# A minibinder on the helical face of a tRNA wybutosine-synthesis domain protein

The binder covers a mostly helical surface of a tRNA wybutosine-synthesis domain-containing protein from Actinomycetes. The target's first helix runs through the site, mixing small and hydrophobic side chains with charged ones. Beside it lie the amino terminus, neighbouring loops and a further helical stretch carrying arginines and aromatic rings. The binder has 92 residues and four helices.

Target sequence: MSMATARLMETWAHGQDVAAALGVYVPPTNRLRSIAHLGVRTRDFAYAVNDLTPPAEEFRFELTAPEGDDIWTWGPDDAAQRVTGPAADFCLLVTQRANPADLDLTAVGPDATAWIAIAQVFAGPPGAGRDPKVDA

Starting binder sequence: DDDISDEEFKEFLQEMVEMFEPKLPPEGAALFRTFINFIENDLFNDPDDPDFDDFDDPDDFDSEGWREFQRSMRSFRRDLDAFTLAFALLNA

Backbone model:
């Protein structure tokens, strides 16, 4: 993963904040594939910042491309832990720009469900990072 | 490879300008232009970006390269948060 892709993710996420402030809908594009894949590749980072051990099982991600009929897939097709839904919603989740209750994402399996909650932690106030878990 | 190229990222920034700038009053457009200029300068002034091919290895999260990546991204995010808060206040 490159810094350019990480910068794209942050720029896109903050673009959502600008759009919300202006009351403007920005149609998602297939450029989101880079951001979605970054979210998939950083699954284990979410556990690390929470002082948790990531699951040994890989998740299956099946994300509907915003343009056309494609489904973007990562992970084993027979995985028990699964995340499915619109790629745009997935990008809002992993960039902390939406609550999962407002998204059309489906998690199957307890580990995938728990991961959705960890990804939601990044949707905190502006400038909020992950708190160290030293007080838990 | 799903990594974005620098050229594709510049294209994205131009699309944002075309989408938002015409919909902004002069103060908002100036702030938005500052926001875009900041992102472009950050993109072009980082000749030694860390190169991480994979986040699957738990040991990668303790590396010096990973810590440098985190510091860079936290700083970038903080500056972007400041710009977007200003947009929210302009429309309050």
């Amino acid at each position: 993963m490159s810094m350019a892709t990480a910068r794209l993710m942050e720029t896109w996420a903050h673009g959502q904040d600008v759009a919300a402030a202006l009351g403007v809908y920005v149609p998602p594009t297939n450029r989101l594939r880079s951001i979605a894949h970054l979210g998939v590749r950083t699954r284990d980072f979410a556990y690390a910042v929470n002082d948790l051990t990531p699951p040994a099982e890989e998740f299956r991600f099946e994300l509907t491309a915003p343009e056309g009929d494609d489904i973007w897939t990562w992970g084993p097709d027979d995985a028990a832990q699964r995340v499915t839904g619109p790629a745009a919603d997935f990008c809002l989740l992993v960039t902390q720009r939406a609550n999962p209750a407002d998204l059309d994402l489906t998690a199957v399996g307890p580990d995938a469900t728990a991961w959705i909650a960890i990804a939601q932690v990044f949707a905190g106030p502006p400038g909020a990072g992950r708190d160290p878990k030293v007080d838990a | 490879d799903d990594d974005i190229s620098d050229e594709e990222f510049k294209e994205f920034l131009q699309e944002m300008v075309e989408m938002f700038e015409p919909k902004l009053p002069p103060e908002g457009a100036a702030l938005f232009r500052t926001f875009i200029n900041f992102i472009e300068n950050d993109l072009f002034n980082d000749p030694d970006d860390p190169d991480f091919d994979d986040f699957d290895d738990p040991d990668d999260f303790d590396s010096e390269g990973w810590r440098e990546f985190q510091r860079s991204m936290r700083s970038f995010r903080r500056d972007l948060d400041a710009f977007t808060l200003a947009f929210a206040l302009l429309n309050a």

All structures and effects on binding described here are computed predictions, not laboratory measurements. Each step applies one or more replacements to the running best, initially the starting design, and they carry forward only if the prediction improves.

## The target's first helix and its edges

Step 1. According to the prediction, the F12S/L24A/T84N variant binds worse than the running best and is dropped. Binder Phe12, in helix 1, rests against target Leu8, Thr11, Trp12 and Arg31, whereas serine offers only a hydrogen bond to that arginine. Binder Ala24 loses target Leu22, Asn84 loses target His14, and the binder shifts. Lost hydrophobic packing is a likely cause, though no replacement is isolated.

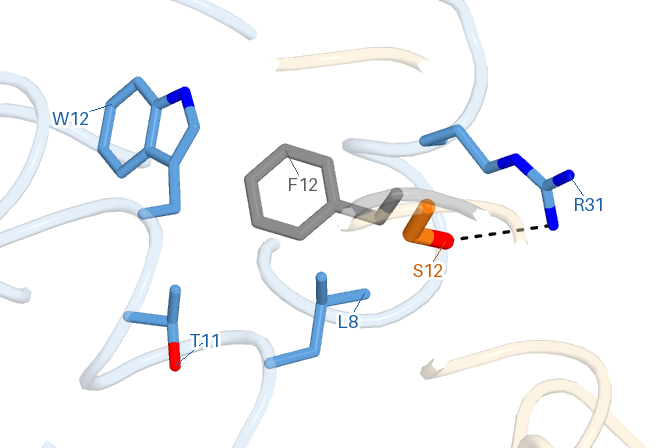
F12S beside target Leu8, Thr11, Trp12 and Arg31, with the old side chain gray, the new one orange and target residues blue. Each close-up shows one of several predicted models, with close polar atoms joined by dashes; the discussion ignores those that don't recur across predictions.

Step 2. The sequence containing F9Y/W66V/L80R is predicted to bind more loosely and is set aside. Binder Tyr9 keeps the old ring's contacts and adds a hydrogen bond to target Thr11, while Arg80 turns packing against target Glu10 into a salt bridge. Binder Val66, however, cannot reach target Phe45 as tryptophan does. The polar gains may not repay the lost nonpolar contact.

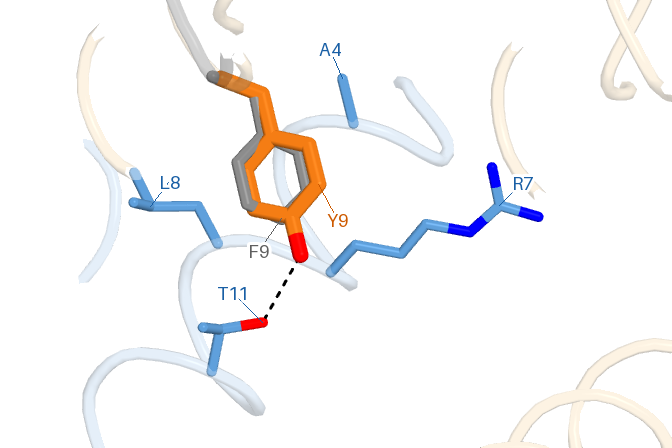
F9Y with target Ala4, Arg7, Leu8 and Thr11.

Step 3. The modelled interface after A88V is plausibly as stable as before, so alanine stays. Near the end of binder helix 4, either side chain only grazes target Ala21. The added methyl groups apparently find little surface to bury.

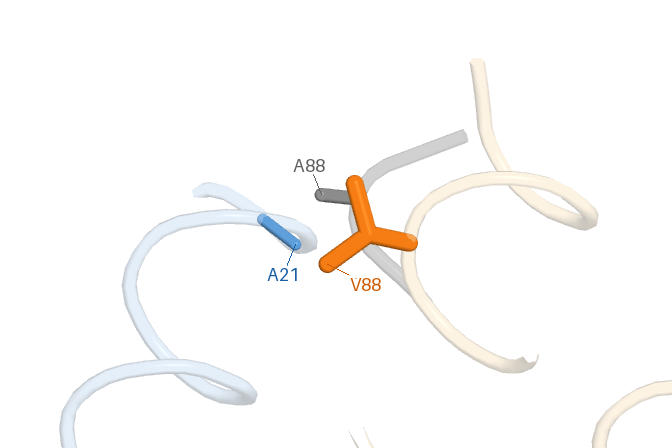
A88V next to target Ala21.

Step 4. According to the prediction, the D51Y variant binds about as well as the running best, which stands. Binder Asp51 sits in a loop, just brushing target Met1, and tyrosine instead lies against target Ser2. A ring on so small and polar a neighbour probably adds little.

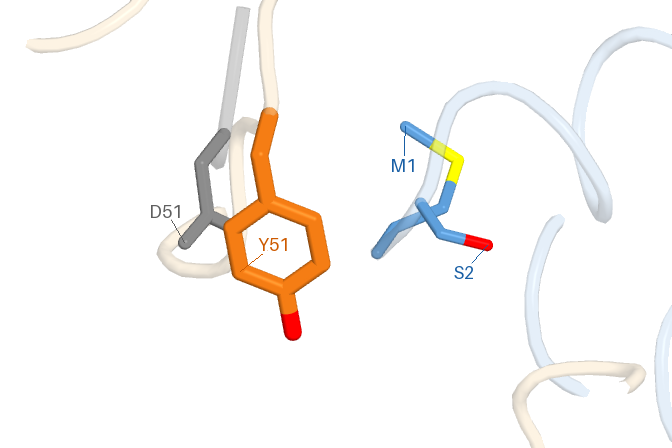
D51Y near target Met1 and Ser2.

Step 5. The sequence containing F12Y/F69Y/D81R is expected to bind more loosely and is not kept. Binder Tyr12 loses target Thr11, and Tyr69 loses target Met1, perhaps because the added hydroxyls fit these surfaces poorly. Binder Arg81 still touches target His14 but lacks the hydrogen bond that aspartate makes. Any of these losses could contribute.

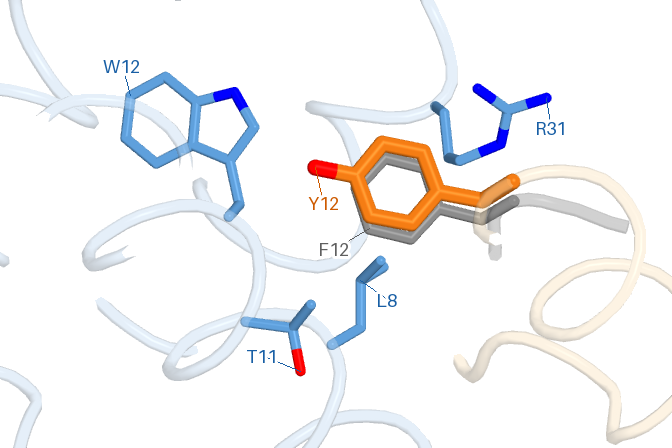
F12Y among target Leu8, Thr11, Trp12 and Arg31.

## Around target Met1, Met3 and Phe45

Step 6. The modelled interface after D49Q/F52L/F87Y is plausibly less stable, and the running best stands. Binder Gln49 reduces a salt bridge with target Arg7 to a neutral hydrogen bond, and Tyr87 largely withdraws from target Val18. Binder Leu52 gains packing and a backbone hydrogen bond with target Met1, but nearby Phe55 of the binder loses target Met1 and Thr42. The losses seem to outweigh that local gain.

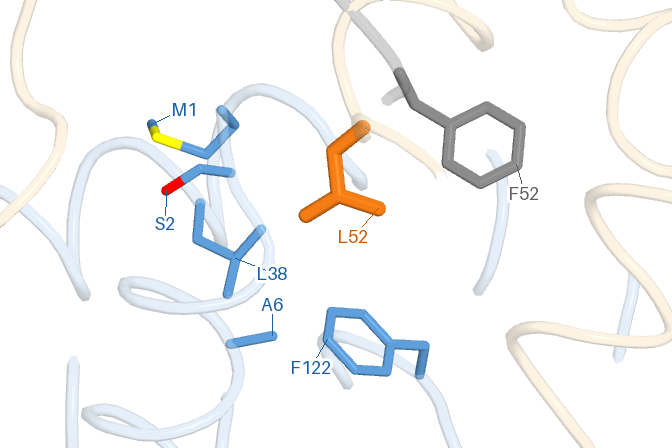
F52L with target Met1, Ser2, Ala6, Leu38 and Phe122.

Step 7. According to the prediction, the F61S variant binds much like the running best and is not adopted. The ring of binder Phe61 lies against target Asp44 and Phe45, while serine makes no lasting contact. Either this loop contact contributes little, or a new hydrogen bond from binder Ser72 to target Arg7 compensates.

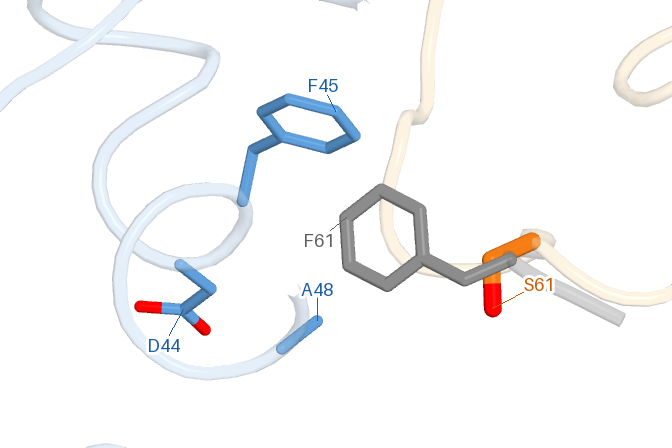
F61S beside target Asp44, Phe45 and Ala48.

Step 8. The sequence containing F55L is predicted to bind with roughly unchanged tightness, so phenylalanine remains. In binder helix 3, leucine keeps the contact with target Thr42 and gives up target Met1. A smaller hydrophobic side chain appears sufficient here.

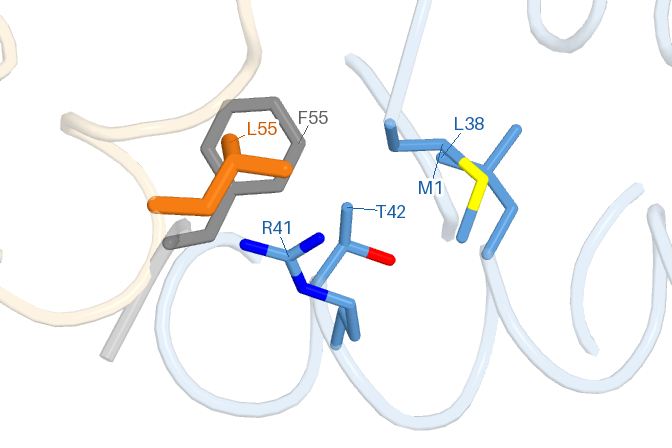
F55L with target Met1, Leu38, Arg41 and Thr42.

Step 9. The computed interface after M73I is plausibly less stable, and methionine stays. From helix 4, binder Met73 reaches among target Met3, Ala6, Arg7 and Glu10. Isoleucine holds no consistent contact, and the binder settles differently on the target. Both residues are hydrophobic, so shape is the likely issue: a long, flexible chain can enter a space that a shorter, beta-branched one cannot.

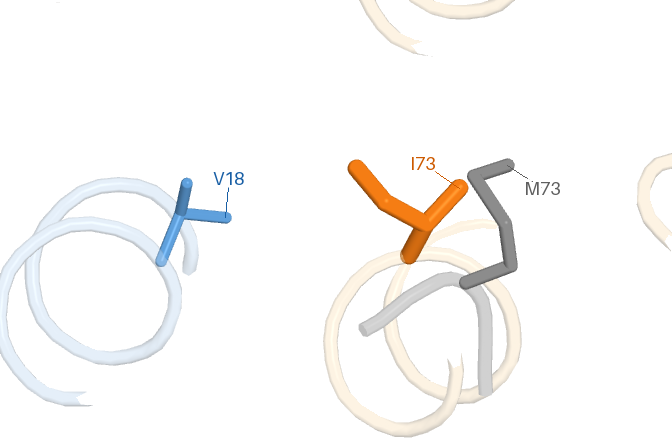
M73I with target Val18, the old binder superimposed on the new pose.

## The binder's opening loop and its third and fourth helices

Step 10. According to the prediction, the I4V/F52M/D54S variant binds about as well as the running best, and nothing carries forward. Binder Val4 retains target Ala4, Thr5 and Leu8 but loses Arg31. Binder Met52 gains a backbone hydrogen bond to target Met1, while position 54 remains at the fringe of target Arg41. Small gains and losses may cancel.

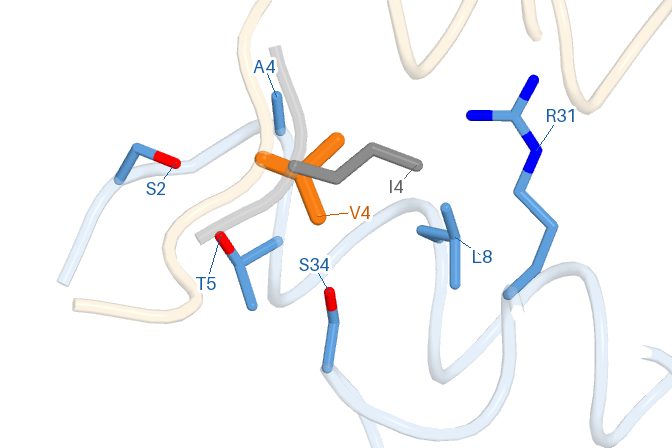
I4V among target Ser2, Ala4, Thr5, Leu8, Arg31 and Ser34.

Step 11. The sequence containing T84H is expected to bind with much the same tightness, so threonine stays. Binder Thr84 sits against target His14 and Asp17. With histidine, the binder moves and this position only skims target Arg7. New packing elsewhere, including binder Met16 on target Thr11, may offset the loss, but the contacts do not clearly explain the result.

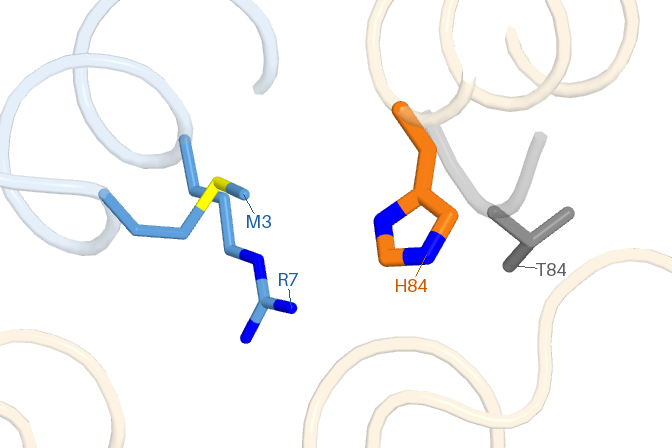
T84H with target Met3 and Arg7, the old binder overlaid on the new pose.

Step 12. The modelled interface after I4K/F52M/M73D is plausibly far less stable, and the set is discarded. The binder cannot be placed reliably, so there are no new contacts to read. Lysine puts a charge where binder Ile4 meets target Leu8, and aspartate puts an acid where binder Met73 meets target Glu10. The cost of burying charges, along with repulsion, is a reasonable guess, especially as F52M is tolerated in step 10.

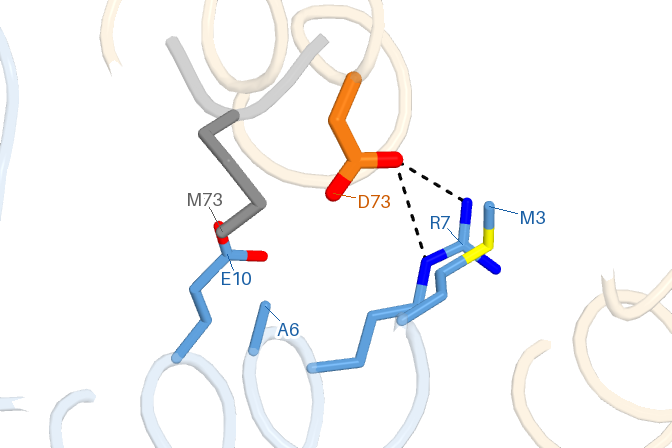
M73D with target Met3, Ala6, Arg7 and Glu10.

Step 13. According to the prediction, the L24F/D81E/N91Q variant binds worse than the running best and is dropped. Binder Phe24 touches target Leu22, as leucine does, and Gln91 moves from target Ala21 to Leu22. Binder Glu81 keeps the negative charge yet loses the hydrogen bond to target His14. This echoes step 5 and suggests that aspartate's length matters, although the replacement is not tested alone.

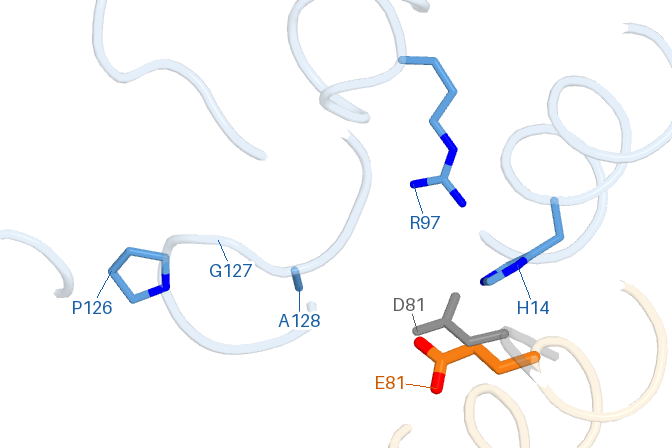
D81E with target His14, Arg97, Pro126, Gly127 and Ala128.

Step 14. The sequence containing D56K is predicted to bind about as tightly as the running best, which stands. Binder Asp56 is only marginally in contact with target Arg41 and Asp44, and lysine lies along the arginine. Tolerance of a charge reversal suggests an exposed position in this design.

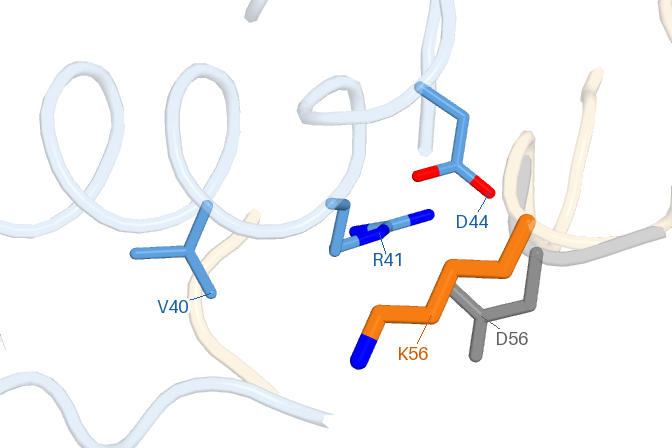
D56K near target Val40, Arg41 and Asp44.

## The ends and flanks of the interface

Step 15. The modelled interface after N91L is plausibly more stable, and this variant becomes the running best. At the tip of binder helix 4, asparagine touches target Ala21, whereas leucine covers both Ala21 and Leu22. Binder Met16 also gains contact with target Thr11. The replacement stands alone, and it probably helps by matching a nonpolar patch with a nonpolar side chain.

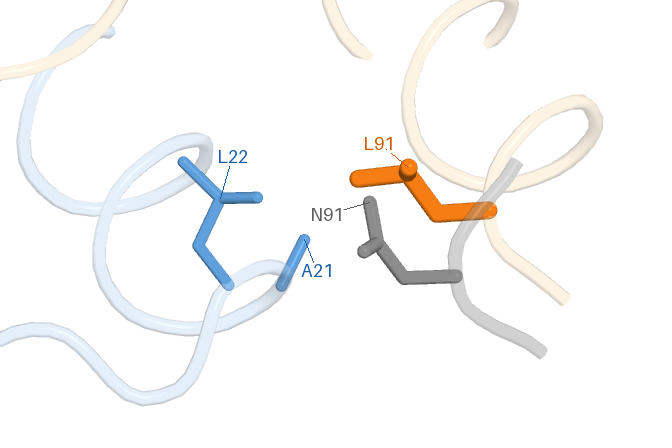
N91L beside target Ala21 and Leu22.

Step 16. According to the prediction, the D2Y/F61Y/S72Y variant binds better than the running best, so these replacements carry forward with N91L. Binder Tyr2 gives up a salt bridge with target Arg33 but still lies against Arg33 and His37, adding packing and a hydrogen bond with target Trp74. Binder Tyr61 trades target Asp44 for Ala48 and hydrogen-bonds to the backbone of target Phe45. Binder Tyr72 rests on target Met3 and hydrogen-bonds to target Arg7, both of which serine scarcely reaches. A ring with a polar tip seems to suit these mixed surfaces, though the credit cannot be divided.

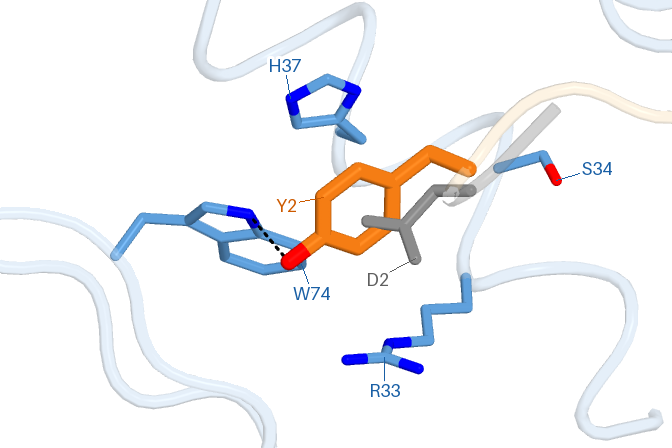
D2Y with target Arg33, Ser34, His37 and Trp74.

Step 17. The sequence containing K23H/W66F/D81R is predicted to bind far more loosely and is not kept. Binder His23 settles against target Val24, and Phe66 keeps target Phe45 while adding Phe122. Binder Arg81 again forfeits the hydrogen bond to target His14, and binder Phe55 and Gln70 lose packing on target Thr42 and Ala123, respectively. Position 81 is a recurring suspect, but the contacts do not explain the size of the drop.

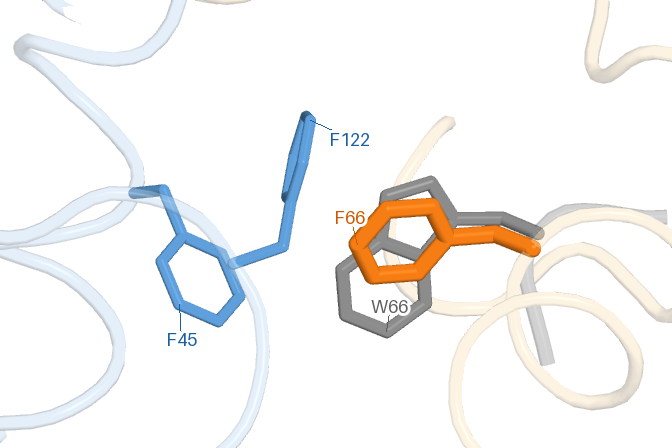
W66F beside target Phe45 and Phe122.

Step 18. The computed interface after D48E is plausibly as stable as before, and aspartate stays. Neither acid in this binder loop makes a persistent contact with the target, so the extra length probably goes into solvent. Elsewhere, the salt bridge from binder Asp56 to target Arg41 disappears without evident cost.

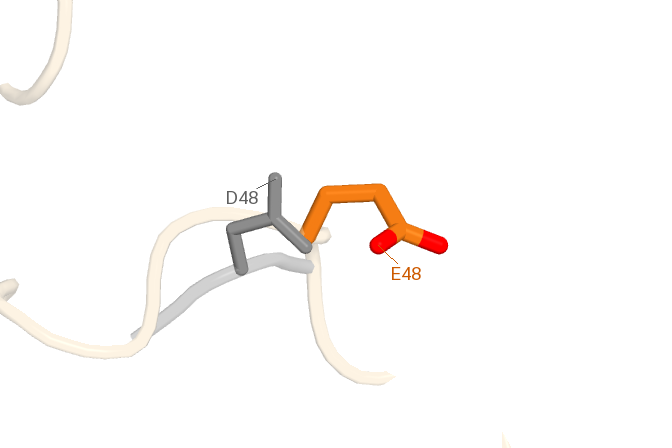
D48E, with no target residue near enough to be drawn.

Step 19. According to the prediction, the D42E/D56R/L91R variant binds far worse than the running best and is discarded. Binder Glu42 keeps a backbone hydrogen bond to target Arg7 but loses the salt bridge. Binder Arg56 exchanges a salt bridge with target Arg41 for bridges with target Asp44 and Glu58, while approaching the like charge of target Arg43. Binder Arg91 loses target Ala21 and brings charge to the nonpolar patch of step 15. Each could contribute to the decline.

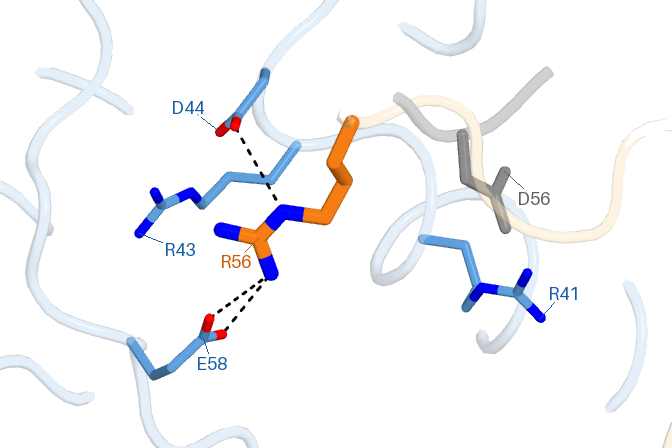
D56R with target Arg41, Arg43, Asp44 and Glu58, the old binder superimposed on the new pose.

## The whole interface

The overall best design comes from step 16 and carries D2Y/F61Y/S72Y/N91L. It is predicted to bind far better than the starting design, and its interface is modelled with confidence.

Final binder sequence: DYDISDEEFKEFLQEMVEMFEPKLPPEGAALFRTFINFIENDLFNDPDDPDFDDFDDPDDYDSEGWREFQRYMRSFRRDLDAFTLAFALLLA

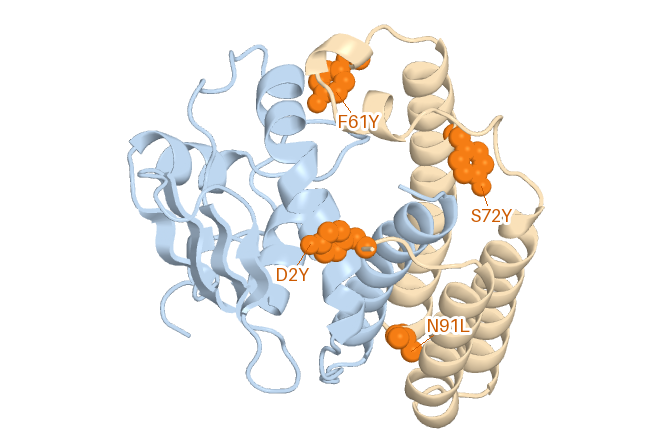
The whole final complex, with the target pale blue, the binder pale orange and side chains that differ from the start as orange spheres.

The predictions favor a hydrophobic cover for the target's first helix, supplied by binder Ile4, Phe9, Phe12, Phe20, Phe69, Met73, Leu80 and Phe87. The most direct evidence concerns Met73, where flexible methionine is preferred to isoleucine. At the end of this surface, binder position 91 favors leucine over asparagine against target Ala21 and Leu22.

Around that cover, the favored design pairs binder Asp42 and Asp46 with target Arg7, binder Arg77 with target Glu10, and binder Asp81 with target His14. Every variant that replaces Asp81 loses its hydrogen bond and is predicted to bind worse, though always alongside other replacements. Tyrosines at binder positions 2, 61 and 72 are favored as a group, each combining packing with a hydrogen bond.

The single replacements tried at binder positions 48, 51, 55, 56, 84 and 88 make little predicted difference. On the less direct evidence of combined replacements, the predictions favor keeping phenylalanine at binder position 12, keeping the short acids at 42 and 81, and avoiding charged side chains at 4, 73 and 91.